Client: What surface does this 77-residue minibinder cover on its target, a dUTP diphosphatase from the Bacillus cereus group?

Target sequence: MKIDFMINMQELLDSEEFSARDITREETREYRLLNLVSCLTECMNIWGQFKYPHVEVESLNTGNATSKKFLESYIEGLGYVLSVCKDDEVEGENVNTNKAFTMTRQFFLLLQQVEKVREEKDGFTTRWLLDMYVGIGELAGYTLTEIEEAFSTYTIDKVAVLRNEG

Starting binder: MSKKEEKKAQLDSLLEALKELVDRFEEAEDGEEADKIKKRAEKLMDIIKEIAEEVGDSEETDKKLEEYREMMKEAAK

Predicted starting complex, target first:
């Protein structure tokens, strides 16, 4: 998964969104981070294992409408991460996924990192957010290829819609 | 930076993204995967063409797009 490709695709979508609303990248940073938290919360609710006693089933309940809802929220959230990566001039060629041992720990690490990114506006801090965010997608059972395919499809389709509405 | 200069820089970034999709299409071993990549690349080409027209760079961009189309046609044989 190449970072520049992902950022360039998100920057295209951001450009269309900001132009359509006559807003700027600078004025929307904290709102983009709140939307990221909203997407993470939706992913958490769909994952749902924190709401119930342990069951013998692994974390993989995929291949149904619930699984598609997780991916949809996850991909939108990835967009907000990449949008802030552009703000903070995140560098590197390939994503180096960062995974905790459990989904529960990963969610807490992500929430903590979002607040650090809001406060610090630092390329290294924001790069760690990206690596951990992609990491939770792998913990959810998606491959890097599946994530990138879903993301590029999402961005291209949304840009096409926005440009036709203008 | 003017709005036109900003869009020209974006155009260059999008051509790089398109090259990445074309490279993946050429490397794809699975026909279903290749078809999905092709569809994304073609939609991105349409967007690039529109942006190029907006900034007055159509001639140079159209040449690059045609080259990528030919590369994809050759790889599909």
């Amino acid at each position: 998964m190449k970072i520049d490709f992902m950022i360039n695709m998100q920057e295209l979508l951001d450009s269309e969104e900001f132009s359509a609303r006559d807003i700027t990248r600078e004025e929307t940073r904290e709102y983009r981070l709140l939307n990221l938290v909203s997407c993470l919360t939706e992913c958490m609710n769909i994952w749902g294992q924190f709401k119930y006693p342990h069951v013998e089933v692994e974390s993989l309940n995929t291949g149904n409408a619930t699984s598609k809802k997780f991916l949809e929220s996850y991909i939108e959230g990835l967009g907000y991460v990449l949008s802030v990566c552009k703000d903070d001039e995140v560098e590197g060629e390939n994503v180096n996924t960062n995974k905790a041992f459990t989904m529960t720990r990963q969610f807490f690490l992500l929430l903590q990192q979002v607040e650090k990114v809001r406060e610090e506006k630092d390329g290294f801090t924001t790069r760690w957010l990206l690596d951990m965010y992609v990491g939770i997608g792998e913990l959810a059972g998606y491959t890097l290829t599946e994530i990138e395919e879903a993301f590029s499809t999402y961005t291209i389709d949304k840009v096409a819609v926005l440009r036709n509405e203008g | 930076m003017s709005k036109k200069e900003e869009k020209k820089a974006q155009l260059d970034s999008l051509l790089e993204a398109l090259k990445e999709l074309v490279d993946r299409f050429e490397e794809a071993e699975d026909g279903e995967e290749a078809d999905k990549i092709k569809k994304r690349a073609e939609k991105l080409m349409d967007i690039i063409k529109e942006i190029a027209e907006e900034v007055g760079d159509s001639e140079e961009t159209d040449k690059k797009l045609e080259e990528y189309r030919e590369m994809m046609k050759e790889a599909a044989k």

Consultant: It covers two largely helical stretches. The binder's first helix lies along the target's Lys2, Phe5, Asn8 and Leu12. Its second mainly follows the stretch from Glu148 to Arg163, where charged residues flank the hydrophobic Ile156 and Val159. All structures and binding outcomes here are computed, not measured.

Client: The first trial changes the binder's serine 13 to phenylalanine. What happens?

Consultant: The mutation is predicted to be deleterious. In the first helix, Ser13 touches the target's Asn8 and makes a backbone hydrogen bond to it. The ring reaches Phe5 and Met9 as well, but that bond disappears, as does the salt bridge from binder Glu20 to target Lys2. The bulk may unsettle neighboring contacts, and the starting design stays.

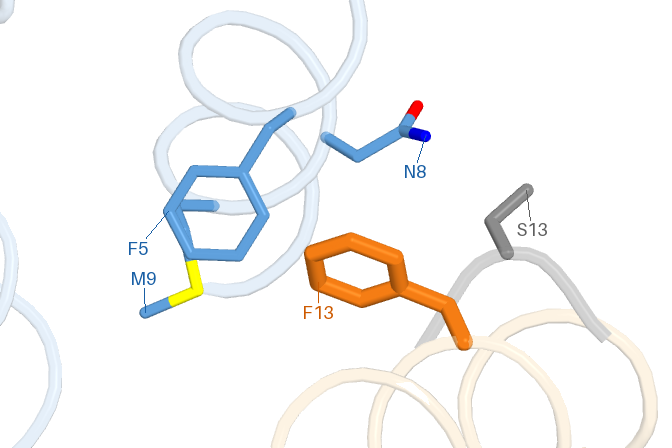
Serine 13 to phenylalanine beside target Phe5, Asn8 and Met9, with the old side chain gray, the new one orange and target residues blue. In every panel, a dashed line is a polar contact in that particular model; the text counts only contacts that most of the models share.

Client: What about lysine 43 to arginine, leucine 44 to valine and isoleucine 51 to proline, in the second helix?

Consultant: That variant is predicted to bind far worse. Arg43 keeps the salt bridge to target Asp157 but leaves Ile156, Val44 trades Met9 for Ile156, and Pro51 loses isoleucine's faint contacts. The whole binder shifts. Proline may distort the helix, though the three effects cannot be separated.

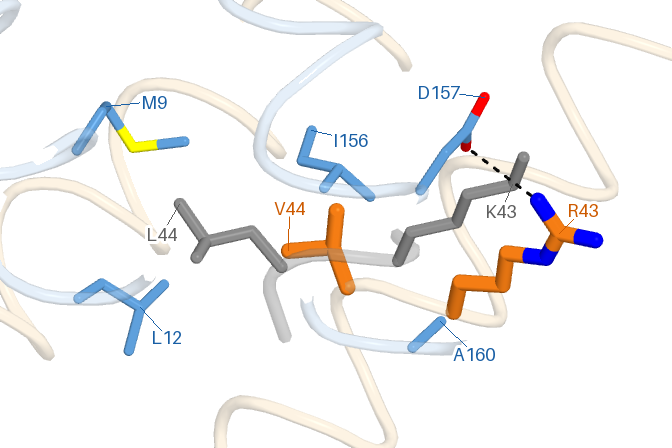
Lysine 43 to arginine and leucine 44 to valine, with target Met9, Leu12, Ile156, Asp157 and Ala160.

Client: And alanine 17 to asparagine, in the first helix?

Consultant: This is predicted to be beneficial, and it becomes the best design so far. Alanine only rests against the target's Phe5. Asparagine keeps that contact and hydrogen-bonds to the Phe5 backbone and to Asn8. Its small amide seems well matched to these polar groups, outweighing the loss of binder Ser13's backbone bond and Leu44's contact with target Met9.

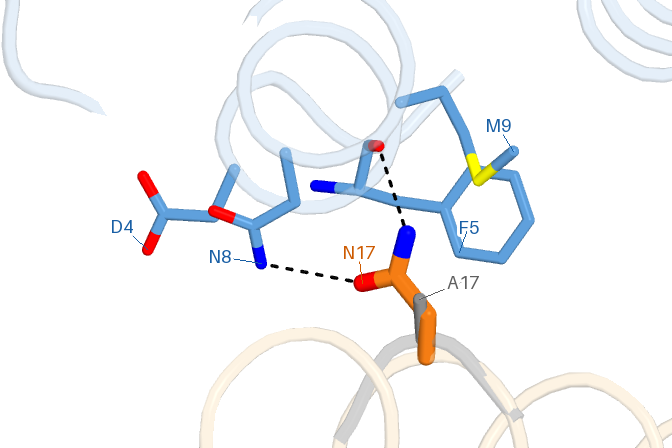
Alanine 17 to asparagine, with target Asp4, Phe5, Asn8 and Met9.

Client: With Asn17 carried forward, how does glutamate 50 to glycine fare?

Consultant: It is predicted to be neutral and is not kept. The salt bridge to target Arg163 gives way to a glancing contact. The binder's Glu54 also pairs with that arginine, which may make Glu50 dispensable.

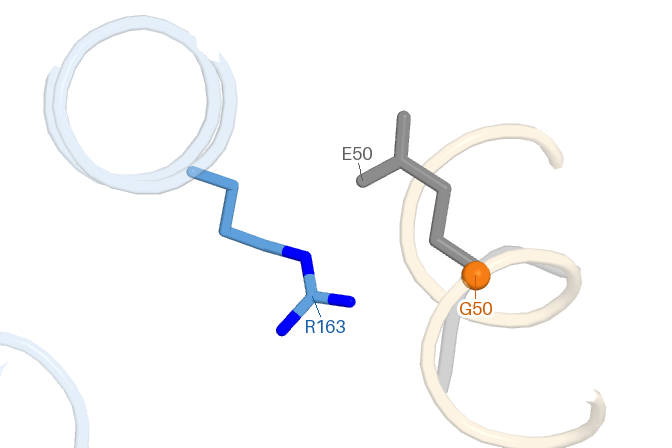
Glutamate 50 to glycine, with target Arg163.

Client: What does aspartate 46 to proline do?

Consultant: Predicted binding is about the same, so the design stays as it is. Neither residue has a lasting contact with the target, although binder Lys36 now lies against Glu149. Proline usually strains a helix, and the contacts do not explain why it is tolerated here.

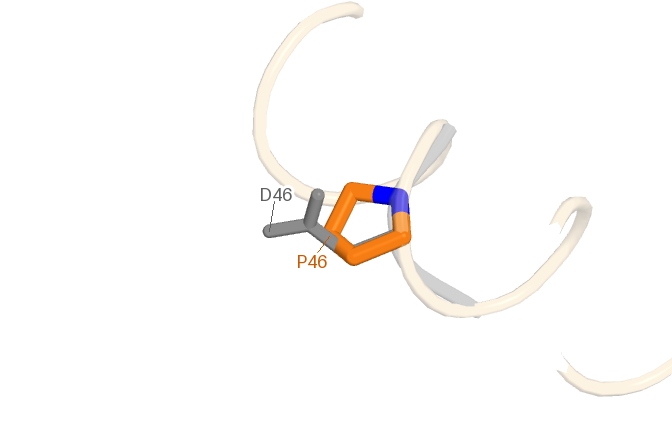
Aspartate 46 to proline, with no target residue near enough to be drawn.

Client: How about leucine 14 to lysine?

Consultant: This is expected to be a far weaker binder. Leu14, in the first helix, nestles against the target's Leu12, whereas the lysine variant has no reliably predicted placement. A likely reason is the cost of burying a charge against a hydrophobic side chain.

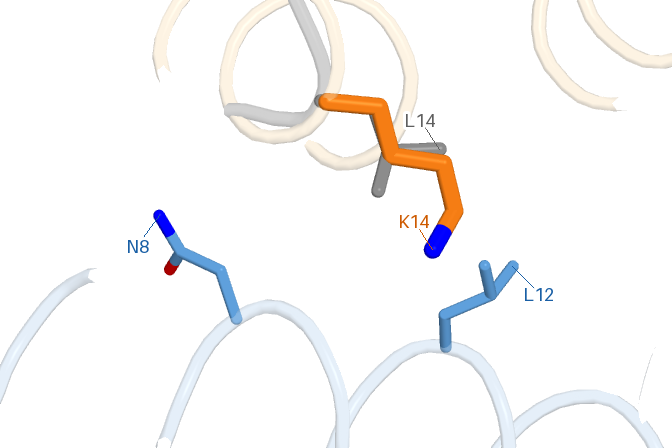
Leucine 14 to lysine, laid onto the earlier design's pose, with target Asn8 and Leu12.

Client: Suppose we combine leucine 14 to histidine, isoleucine 51 to glycine and glutamate 54 to lysine?

Consultant: The combination is predicted to be strongly deleterious. His14 still meets target Leu12, but Gly51 only grazes Arg163, and Lys54 cannot pair with it as glutamate does. Binder Gln10 also leaves Leu12, and Asn17 loses its hydrogen bond to Asn8. A more polar residue at 14 may contribute, but no single mutation can be blamed.

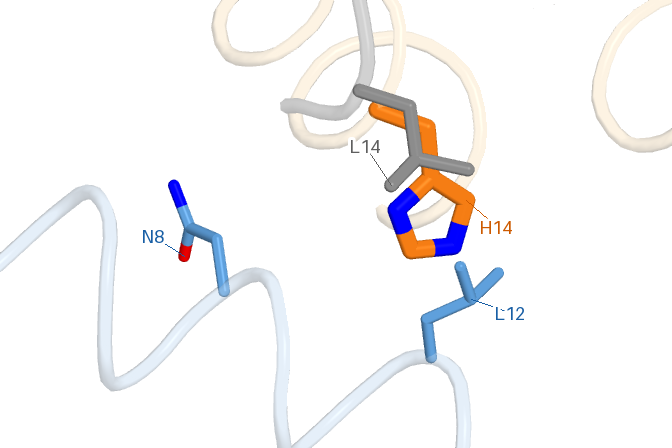
Leucine 14 to histidine, with target Asn8 and Leu12.

Client: And glutamine 10 to alanine, glutamate 50 to proline and glutamate 54 to arginine?

Consultant: Together they are predicted to bind much worse. Ala10 no longer reaches the target's Leu12, and binder Ile47 comes away from it too. Both glutamates' salt bridges to Arg163 vanish. Arg54 finds target Glu16 but sits near the like-charged Arg163. Thinner hydrophobic cover, repulsion and the proline could all play a part.

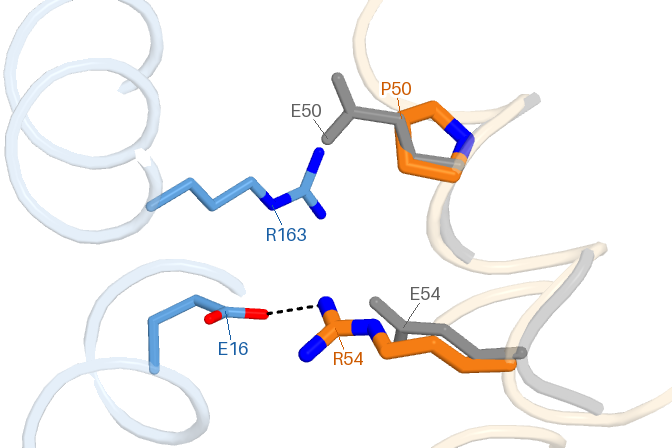
Glutamate 54 to arginine and glutamate 50 to proline, with target Glu16 and Arg163.

Client: What comes of arginine 40 to glycine, isoleucine 47 to alanine and glutamate 50 to asparagine?

Consultant: A far weaker binder is expected, with no trustworthy model of the complex. Before the change, Arg40 lies along target Glu149, Ser152 and Ile156 and hydrogen-bonds to Ser152, while Ile47 covers Leu12, Ile156 and Val159. Since Glu50 tolerates glycine, shrinking those two central side chains is the likelier cause.

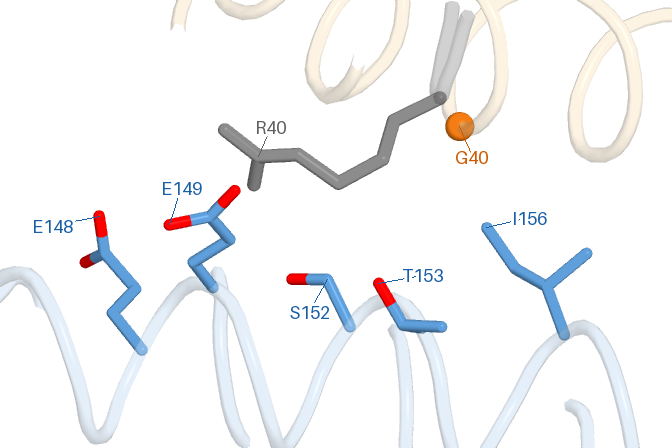
Arginine 40 to glycine, with target Glu148, Glu149, Ser152, Thr153 and Ile156.

Client: What about glutamine 10 to leucine, leucine 21 to methionine and lysine 36 to arginine?

Consultant: This variant is predicted to bind better and becomes the best design so far. Leu10 keeps glutamine's contact with target Leu12 and adds Glu11. Met21 stays against Phe5, and Arg36 preserves the salt bridge to Glu149, though binder Arg40 loses its hydrogen bond to Ser152. More hydrophobic cover for Leu12 is a plausible explanation, but the credit belongs to the set.

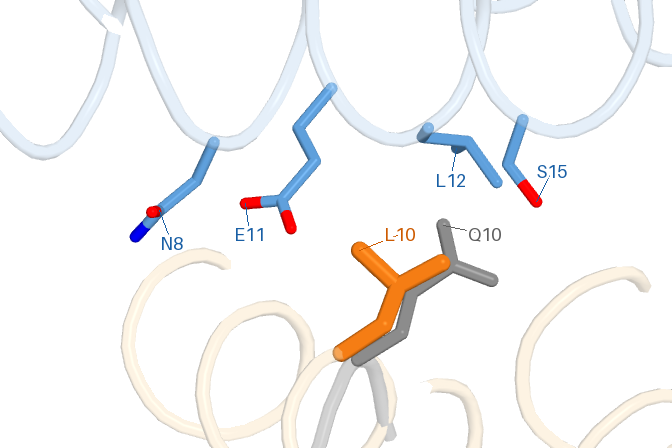
Glutamine 10 to leucine, with target Asn8, Glu11, Leu12 and Ser15.

Client: Building on those three, what does lysine 43 to arginine do alone?

Consultant: It is predicted to be neutral and is not adopted. Both residues lie against the target's Ile156 and pair with Asp157. Each offers a long stem and a positive tip, which appears to suit this spot.

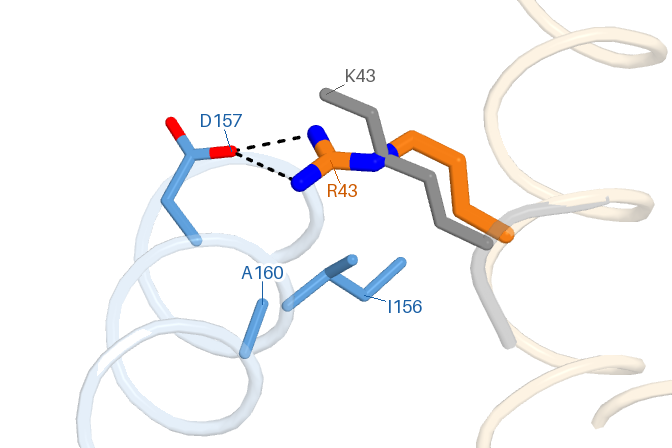
Lysine 43 to arginine, with target Ile156, Asp157 and Ala160.

Client: And glutamate 20 to threonine?

Consultant: Predicted binding hardly changes, so Glu20 stays. Threonine keeps the contact with target Phe5 but gives up Lys2, salt bridge included. That pairing involves a loop at the start of the target chain and may be too exposed to contribute much.

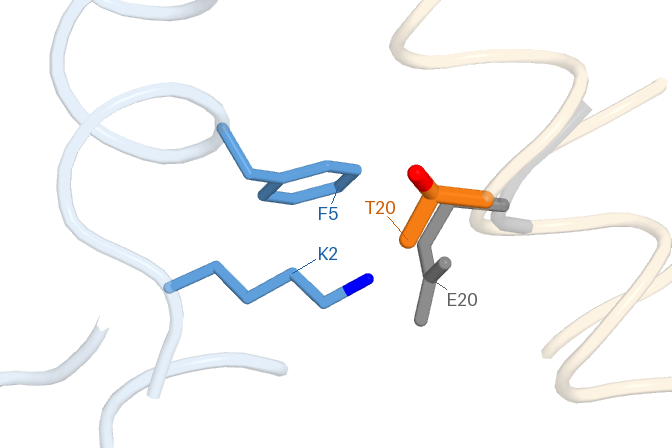
Glutamate 20 to threonine, with target Lys2 and Phe5.

Client: How do serine 13 to glycine, arginine 24 to tryptophan and lysine 43 to arginine fare together?

Consultant: The set is predicted to be neutral and is left behind. Gly13 replaces serine's close contact with target Asn8 with a backbone hydrogen bond. Trp24 swaps a salt bridge to Glu148 for contact with Glu148 and Phe5, while Arg43 keeps lysine's partners. These exchanges may roughly balance.

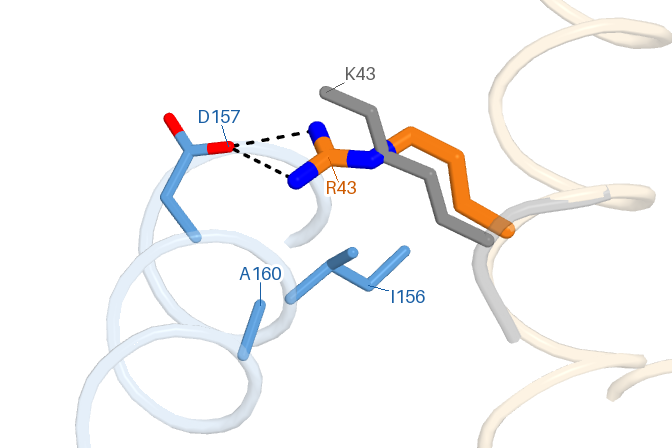
Lysine 43 to arginine, one of this trial's mutations, with target Ile156, Asp157 and Ala160.

Client: What happens with arginine 36 to glutamate?

Consultant: The variant is predicted to bind about as well, and Arg36 remains. The salt bridge to target Glu149 disappears, and glutamate finds no regular partner. Tolerance of a charge reversal suggests that this pairing matters little.

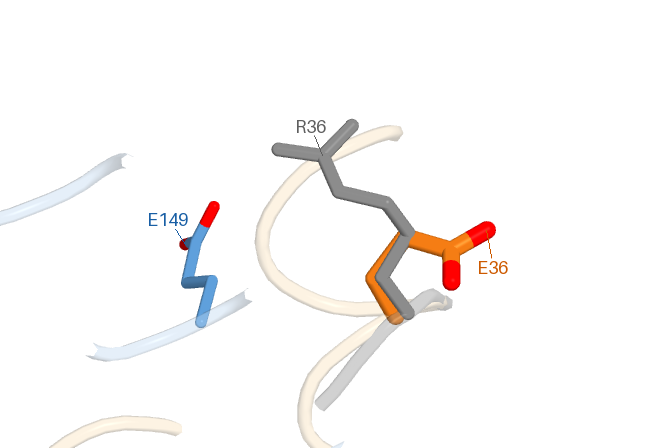
Arginine 36 to glutamate, with target Glu149.

Client: And arginine 24 to tryptophan by itself?

Consultant: It is predicted to be neutral, so it is not kept. The ring settles against target Phe5 and Glu148 at the price of the Glu148 salt bridge, while binder Arg40 gains a salt bridge to Glu149 and a hydrogen bond to Ser152. The new contacts seem only to offset the loss.

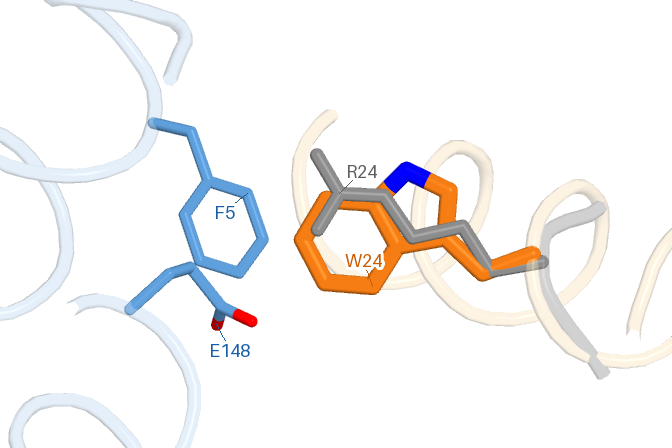
Arginine 24 to tryptophan, with target Phe5 and Glu148.

Client: What about aspartate 35 to glutamine, lysine 43 to arginine and lysine 49 to arginine?

Consultant: No real change in binding is predicted, and none is carried forward. Binder positions 35 and 49, in the second helix, do not consistently touch the target before or after. Arg43 again meets Ile156 and Asp157 as lysine does.

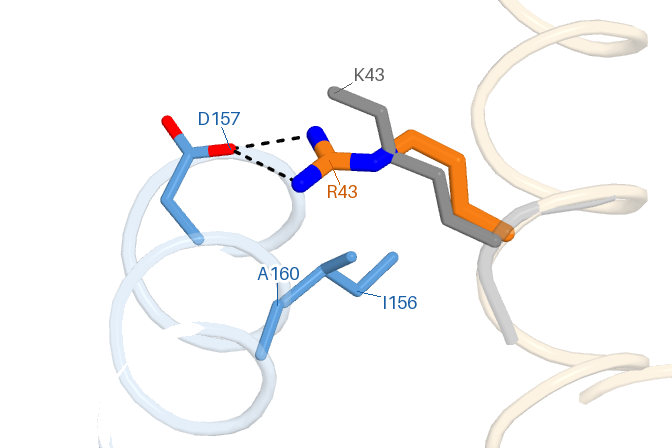
Lysine 43 to arginine from this combination, with target Ile156, Asp157 and Ala160.

Client: And asparagine 17 to tryptophan, glutamate 20 to leucine and glutamate 33 to lysine?

Consultant: These are predicted to be highly deleterious together. Trp17 touches target Phe5 and Met9 but loses asparagine's hydrogen bonds, and binder Ile47 parts from Leu12. Leu20 keeps Phe5 and drops Lys2, while Lys33 removes a like-charge approach to Glu149. Because threonine at 20 also drops Lys2 at little predicted cost, the bulky Trp17 is the main suspect, though it is not tested alone.

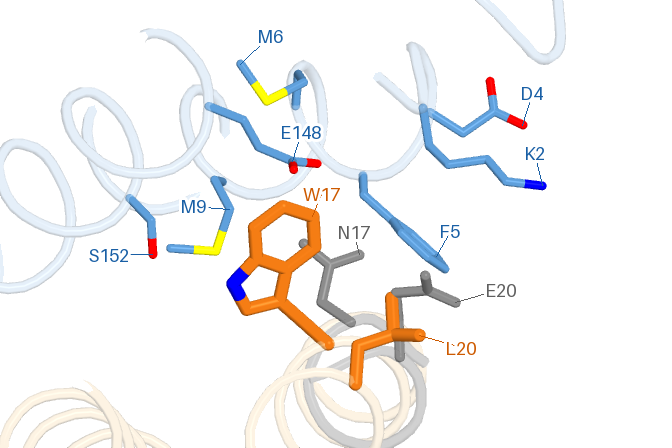
Asparagine 17 to tryptophan and glutamate 20 to leucine, with target Lys2, Asp4, Phe5, Met6, Met9, Glu148 and Ser152.

Client: What do glutamate 20 to threonine, lysine 43 to arginine and lysine 73 to leucine give?

Consultant: The predicted effect is neutral, leaving the best design so far in place. Thr20 retains target Phe5 without Lys2, and Arg43 holds Ile156 and Asp157. Position 73, in the binder's third helix, has no persistent target contact with either side chain.

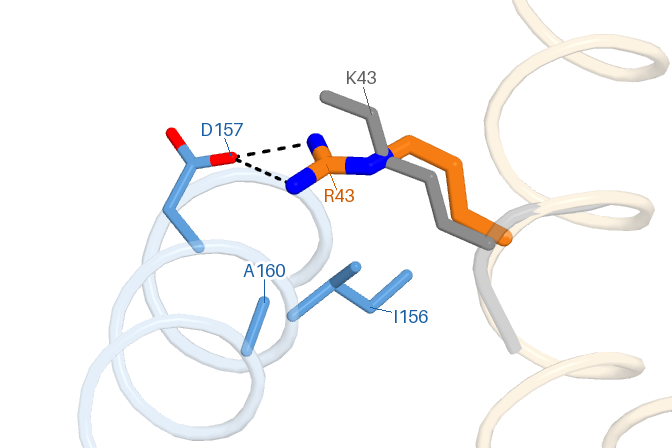
Lysine 43 to arginine in this variant, with target Ile156, Asp157 and Ala160.

Client: Which design is best overall?

Consultant: The one combining alanine 17 to asparagine, glutamine 10 to leucine, leucine 21 to methionine and lysine 36 to arginine. It is predicted to bind far better than the starting design, with a confidently modelled interface.

Final binder: MSKKEEKKALLDSLLENLKEMVDRFEEAEDGEEADRIKKRAEKLMDIIKEIAEEVGDSEETDKKLEEYREMMKEAAK

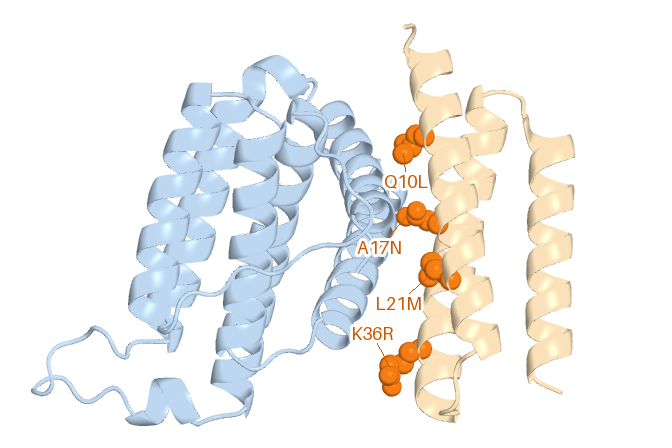
The final complex, with the target pale blue, the binder pale orange and side chains that differ from the start as orange spheres.

Client: So what does this target want from a binder?

Consultant: The predictions favor hydrophobic cover for the target's Leu12, supplied by binder Leu10, Leu14 and Ile47, with Met21 against Phe5. At 17 they favor a small amide that hydrogen-bonds to Asn8 and the Phe5 backbone. Along the second helix, they suggest keeping the long Arg40 over Ser152, lysine or arginine at 43 across Ile156 and Asp157, and an acidic partner for Arg163. The salt bridges from binder positions 20, 24, 36 and 50 each appear dispensable on their own.

They disfavor lysine at 14 and phenylalanine at 13. With less certainty, because these changes come in combinations, they also argue against tryptophan at 17, proline at 51, a positive charge at 54, and cutting Arg40 and Ile47 down to small residues.